# Side-chain swaps in a nanobody against a Synechococcus excisionase family protein

The target was an excisionase family protein from Synechococcus sp. CBW1108.

Target sequence: MRIPTLTPLNPKWVAQRAAADQLGISERTLLRWRTAGFLKLGVHYRRKFPAPNSPLLYQLELCERAMIQACARDARTLELVGA

Starting nanobody, numbered sequentially along the chain: QVQLVESGGGSVQAGGSLRLSCAASGSISSKYVMAWFRQAPGKGREGVAVISSNGVSYDAVKGRFTISQDNAKNTLYLQMNSLKPEDTAMYYCAALRLNLSGTFPRALASGSYWGQGTQVTVSS

In silico complex, binder last:
Amino acid sequence: MRIPTLTPLNPKWVAQRAAADQLGISERTLLRWRTAGFLKLGVHYRRKFPAPNSPLLYQLELCERAMIQACARDARTLELVGA
Amino acid sequence: QVQLVESGGGSVQAGGSLRLSCAASGSISSKYVMAWFRQAPGKGREGVAVISSNGVSYDAVKGRFTISQDNAKNTLYLQMNSLKPEDTAMYYCAALRLNLSGTFPRALASGSYWGQGTQVTVSS
């Protein structure tokens, strides 16, 4: 595993709709990933304001990296097709 | 339909470098991610590096491997540096079909495409 930098290559933090659009998923799916713990507070998303009901901002590059890493990581979930 | 053909494998001494290529025929939609996997004798197949259609990448070998793609040539690359004997394996190119609708993203075995593999052997 490559050691990630202290800052992402793209420092963009975006609101929920933009994050979902850029990841190619629905806002409902983004919520599911967050509430299931796949996305981590302070890494993949943060509060916009220091308030309990604050909207969330997402770090796009880290969210996309988590997505593609999860898709490639477990060889047991990937089987050869055919033969 | 998509066909993937790997090349660039071979034998190299530890500390050396190799560059693998994967030529894709046909169109690969944005719902796929491109990846390299490897399988050593007696072990399961494991993901080594992956790149999204947006160019975001991840590698599992501590920054020693770099995945890249050339969309104009429909070609995926794996630059392998600082090779170690434990990197000896059959290396496979893959186009992974994504399932993004659950509580976490995952690749589906059904509908993914795989190459036939290219052997990399690293001697000490």

All structures and binding effects described here came from computation rather than measurement.

## D59W

D59W, in CDR2, was predicted to bind more weakly than the starting design. D59 had no stable contact with the target, and the tryptophan candidate could not be placed with confidence, so the contacts left the result unexplained.

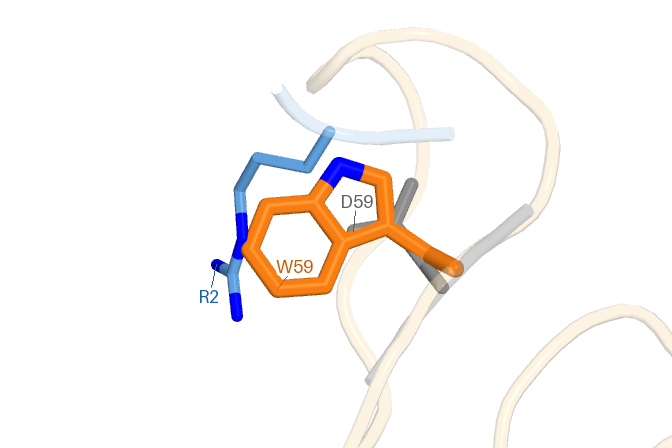
D59W laid onto the earlier pose near target R2, with the old side chain gray, the new one orange and target residues blue. Only one of the repeated predictions is pictured each time, with dashes for its possible hydrogen bonds; the description keeps to bonds found in a majority of the models.

## G102W

The CDR3 swap G102W ranked worse than the starting design. Tryptophan kept the glycine's backbone hydrogen bond to target W33 but added no packing, while framework F37 lost contact with target A72. The larger side chain may have disturbed the fit.

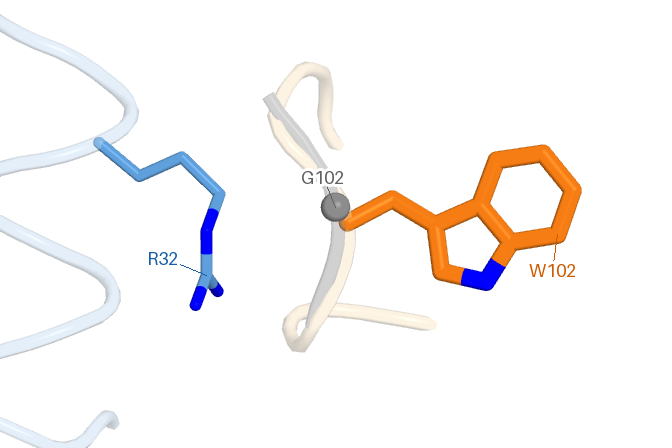
G102W with target R32.

## N54L + L96G

Predicted binding was far weaker with N54L + L96G, and no reliable pose emerged. In CDR2, N54 had hydrogen-bonded to and packed against target E64, while L96 in CDR3 had rested on target A72. A leucine side chain cannot make that bond and glycine has none to pack, so either swap could have contributed.

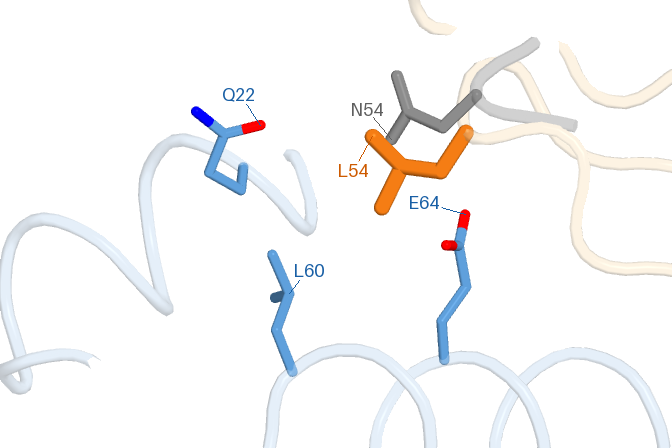
N54L with target Q22, L60 and E64.

## V33Q + F104W

V33Q + F104W was computed to be unfavorable. Position 33 in CDR1 still packed on target I68, and position 104 in CDR3 on target F38. However, the pose shifted, S52 and N54 lost their packing on target E64, and N54 lost its hydrogen bond there. One or both larger side chains may have displaced CDR2.

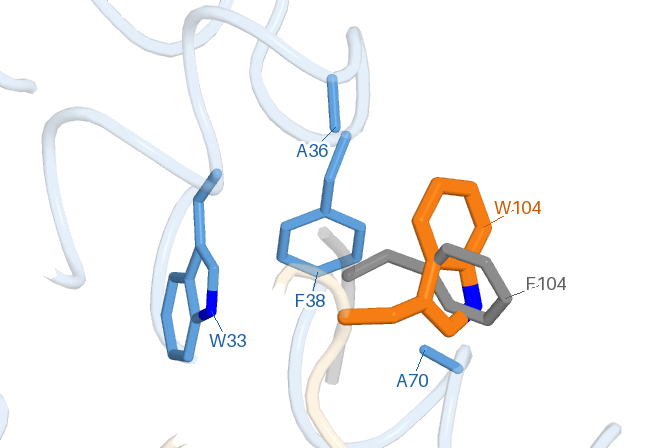
F104W with target W33, A36, F38 and A70.

## Y58A + F104G

Y58A + F104G was predicted to bind more tightly and became the best design so far. In CDR2, Y58 had packed on target Q69, whereas alanine only grazed target I68 and A72. In CDR3, packing on target F38 gave way to marginal contact with target W33 and F38.

Elsewhere, S52 gained packing on target I68 and G102 a backbone hydrogen bond to target R32, although L100 lost contact with target M67. Removing aromatic bulk may have let the loops settle closer, but neither swap was tested alone.

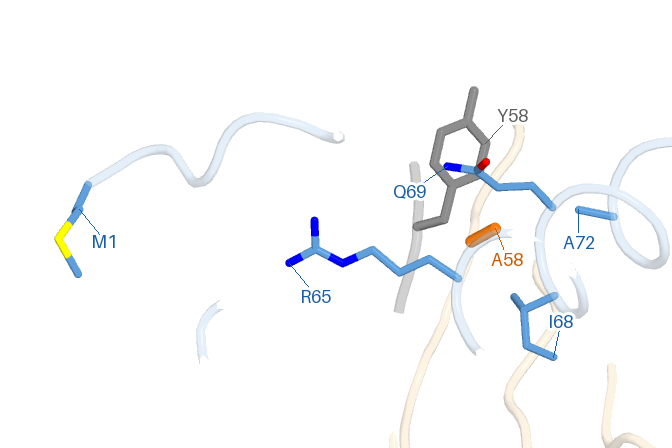
Y58A with target M1, R65, I68, Q69 and A72.

## I51L + G104S

Relative to the new best design, I51L + G104S ranked far worse and had no dependable pose. I51 in CDR2 had only brushed target I68, as G104 had target W33 and F38. Such light contacts did not explain the drop, which may instead have reflected altered loop shape.

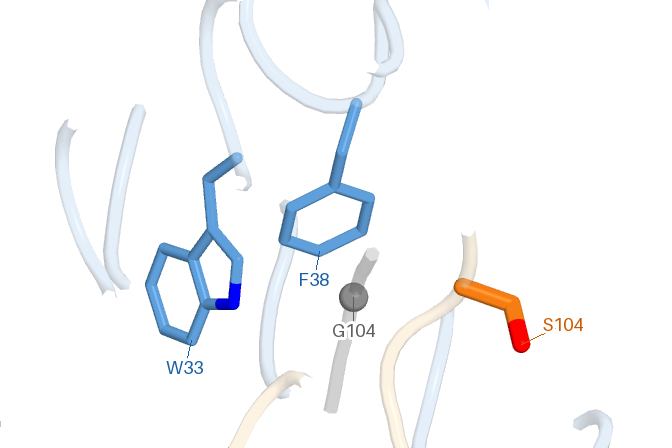
G104S with target W33 and F38.

## N54D + L100Y

Predicted affinity decreased sharply with N54D + L100Y. Aspartate put a negative charge beside target E64, where N54 had made a hydrogen bond. In CDR3, tyrosine kept the leucine's packing on target I25 and W33 and its backbone bond to target R32, and also reached target M67. S52 lost contact with target I68, and A107 its packing on target C71. Charge repulsion was a plausible cause, though the swaps were not separated.

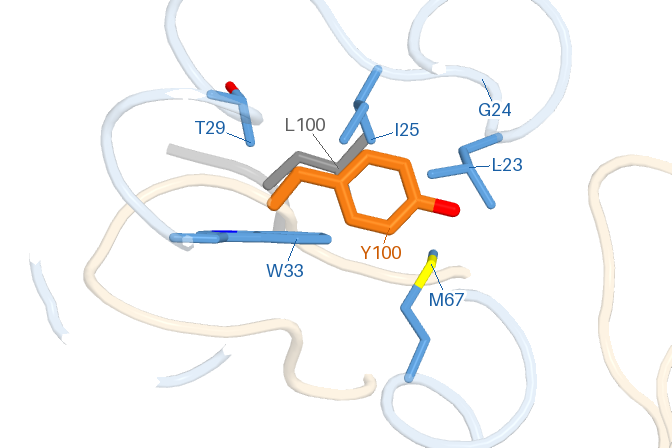
L100Y with target L23, G24, I25, T29, W33 and M67.

## S101A

S101A in CDR3 was predicted to bind more weakly. The serine's backbone had hydrogen-bonded to target R32, but alanine held no steady contact, and F37 gained packing on target R76. Because alanine has the same backbone groups, the serine hydroxyl may have helped indirectly by positioning the loop.

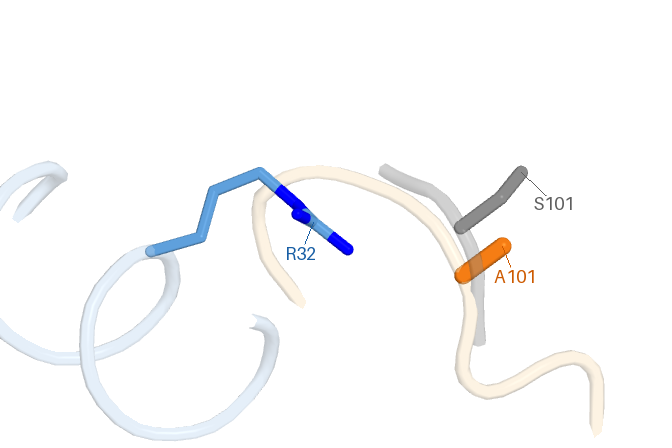
S101A with target R32.

## N54V + S101D

N54V + S101D was computed to be strongly unfavorable, leaving the binding pose uncertain. Valine removed the amide that had bonded to target E64, and aspartate replaced the serine whose backbone bonded to target R32. A negative charge might suit a nearby arginine, but no benefit was evident in this pair.

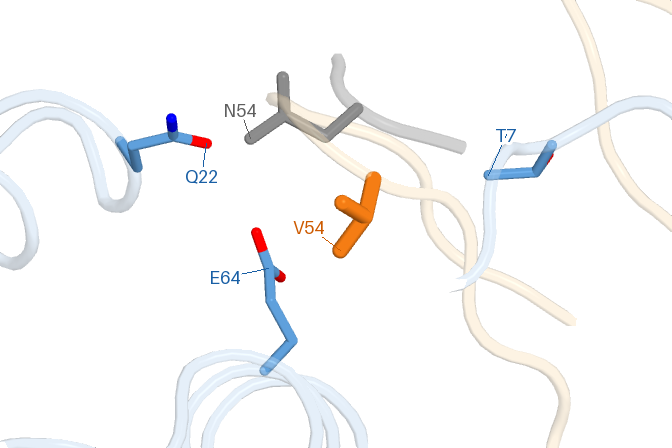
N54V with target T7, Q22 and E64.

## D59Y + S101V

The candidate carrying D59Y + S101V ranked worse. Position 59, previously without steady contact, now lightly touched target Q69, while valine only grazed target R32 and lacked the serine's backbone bond. F37 gained packing on target R76, and L100 on target M67. As with S101A, losing the bond may have outweighed the added packing.

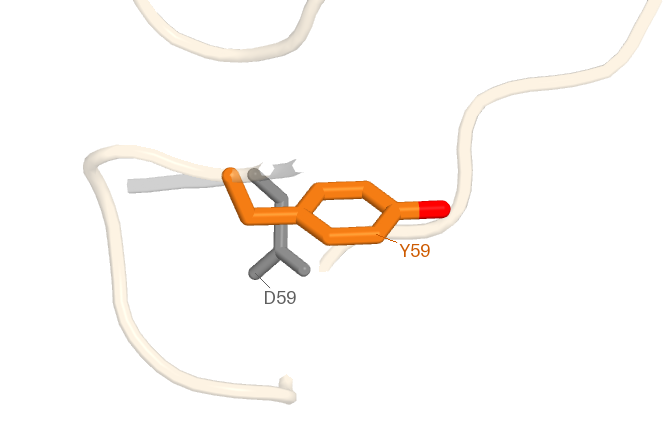
D59Y with the old binder laid onto the new pose and no target residue close enough to be drawn.

## G102Y

With G102Y, predicted binding was weaker. Tyrosine packed on target R32 but gave up the glycine's backbone hydrogen bonds to target R32 and W33, although neighboring S101 picked up one to target W33. Together with G102W, this suggested that the loop fitted best without a bulky side chain here.

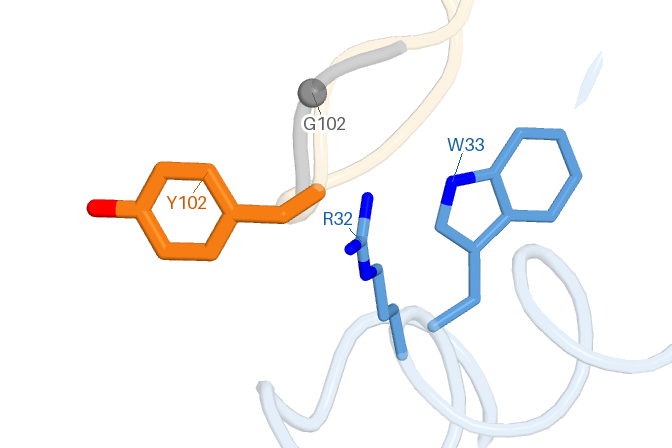
G102Y with target R32 and W33.

## D59N + L96F

Predicted affinity decreased with D59N + L96F. Like the aspartate, N59 made no lasting target contact. Phenylalanine packed on target A75, which L96 had only skimmed in the best design so far. That added contact did not account for the poorer result.

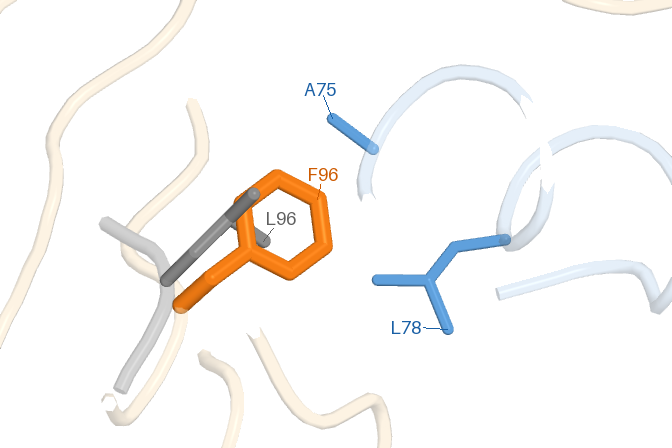
L96F with target A75 and L78.

## A58G + L98F

A58G + L98F was predicted to bind much more weakly, and its placement was unreliable. A58 had been in slight contact with target I68 and A72, and L98 in CDR3 with target C71. Glycine may have loosened CDR2, or phenylalanine may have crowded CDR3, but the pair could not distinguish these possibilities.

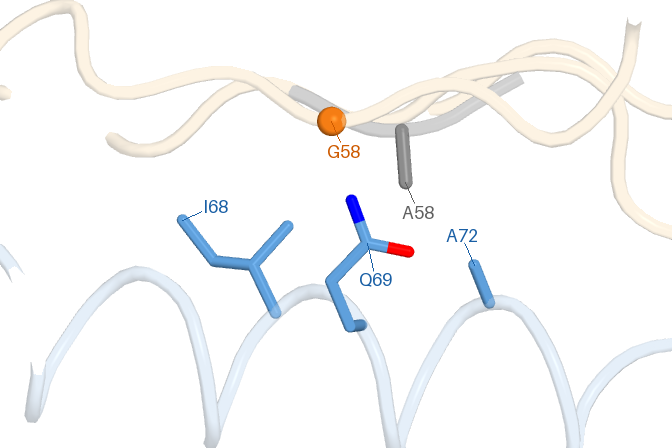
A58G with target I68, Q69 and A72.

## A107L

A107L in CDR3 ranked far better and was carried forward, together with Y58A + F104G. Alanine had packed on target C71 and made a backbone hydrogen bond to target D74. Leucine kept both and added packing on target D74, probably covering more of this helix with its longer nonpolar side chain.

A58 also came to pack on target I68. Meanwhile, S52 lost its hydrogen bond to target E64 and its packing on target I68, and N54 stopped packing on target E64, so these CDR2 contacts appeared dispensable in this design.

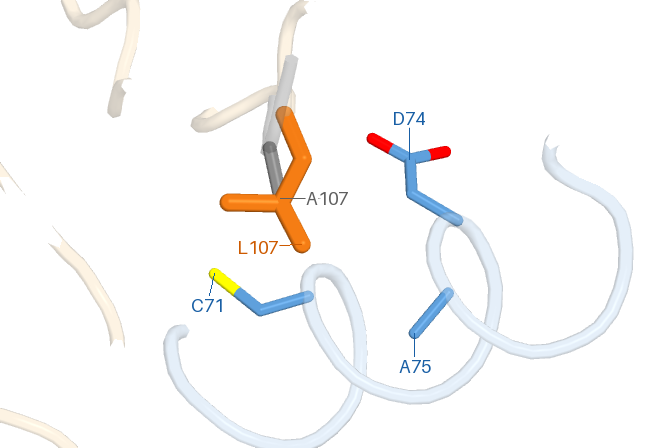
A107L with target C71, D74 and A75.

## T103W + L107K

Against the A107L design, T103W + L107K was computed to be highly unfavorable and yielded no trustworthy pose. T103 in CDR3 had packed on target A36, where tryptophan may have been too large. Lysine could in principle pair with target D74, but it replaced the leucine that packed on target C71 and D74. Either swap could have been responsible.

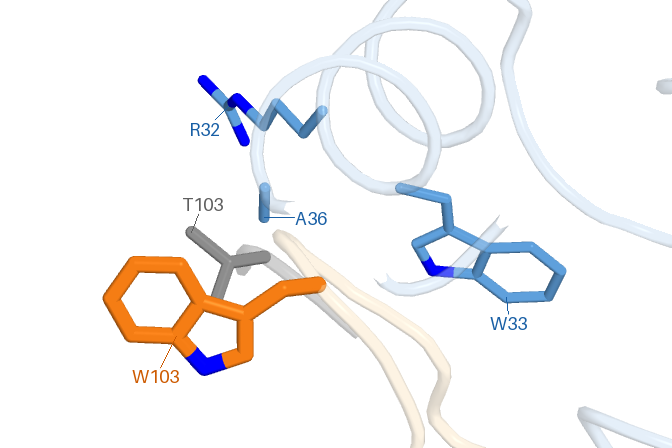
T103W with target R32, W33 and A36.

## P105Y

Predicted binding was far weaker with P105Y, and the complex could not be modelled confidently. P105 in CDR3 had packed against target W33, F38 and M67. Tyrosine may have overfilled this hydrophobic site, and it also lacks the ring closure by which proline constrains the backbone.

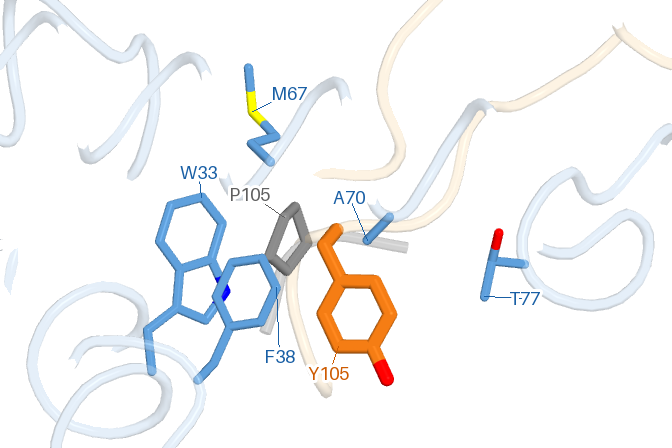
P105Y with target W33, F38, M67, A70 and T77.

## P105V

P105V lowered predicted affinity by a large margin. Valine packed on the same target residues as proline, W33, F38 and M67, so the contacts did not explain the loss. With both replacements faring poorly, proline's shape or backbone constraint seemed to matter beyond hydrophobic contact alone.

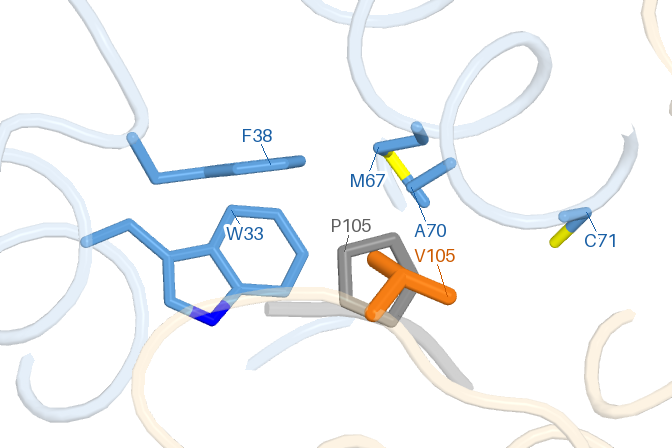
P105V with target W33, F38, M67, A70 and C71.

## Final design and target preferences

The best design overall carried Y58A + F104G + A107L. It ranked far better than the start, and its interface was predicted with confidence.

Final sequence: QVQLVESGGGSVQAGGSLRLSCAASGSISSKYVMAWFRQAPGKGREGVAVISSNGVSADAVKGRFTISQDNAKNTLYLQMNSLKPEDTAMYYCAALRLNLSGTGPRLLASGSYWGQGTQVTVSS

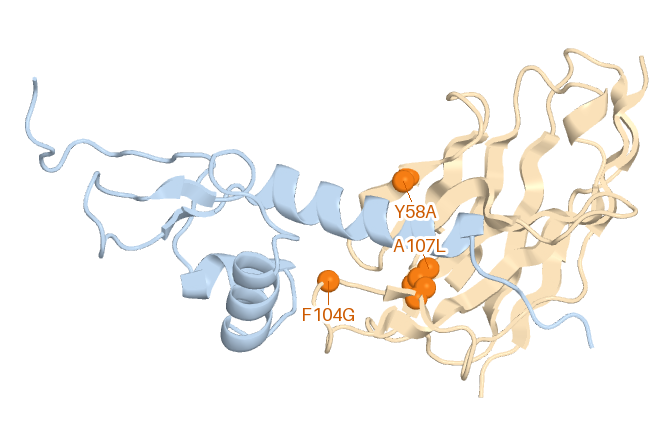
The final complex, with the target pale blue, the binder pale orange and side chains that differ from the start as orange spheres.

The predictions favored an interface built largely on CDR3. Binder L100 packed on target I25 and W33, T103 on target A36, and P105 on target W33, F38 and M67, while the backbone of residues 100 to 102 hydrogen-bonded to target R32 and W33. Binder R106 formed a salt bridge with target D74, and L107 packed on target C71 and D74.

In CDR2, the compact nonpolar residues V50, V56 and A58 covered target I68, with V50 also reaching target A72 and V56 target E64. From the framework, F37 packed on target A75 and L78, A60 on target R76 and W114 on target L80, and G47 made a backbone hydrogen bond with target A75.

Single swaps gave the clearest predicted preferences: serine at binder position 101, glycine at 102, proline at 105 and leucine over alanine at 107. Alanine at 58 and glycine at 104 were favored as a pair. The predictions argued against aromatic side chains at 102 and 105, and found no gain from replacing D59. More tentatively, since the evidence came from paired swaps, they favored keeping asparagine at 54 and avoiding a negative charge beside target E64.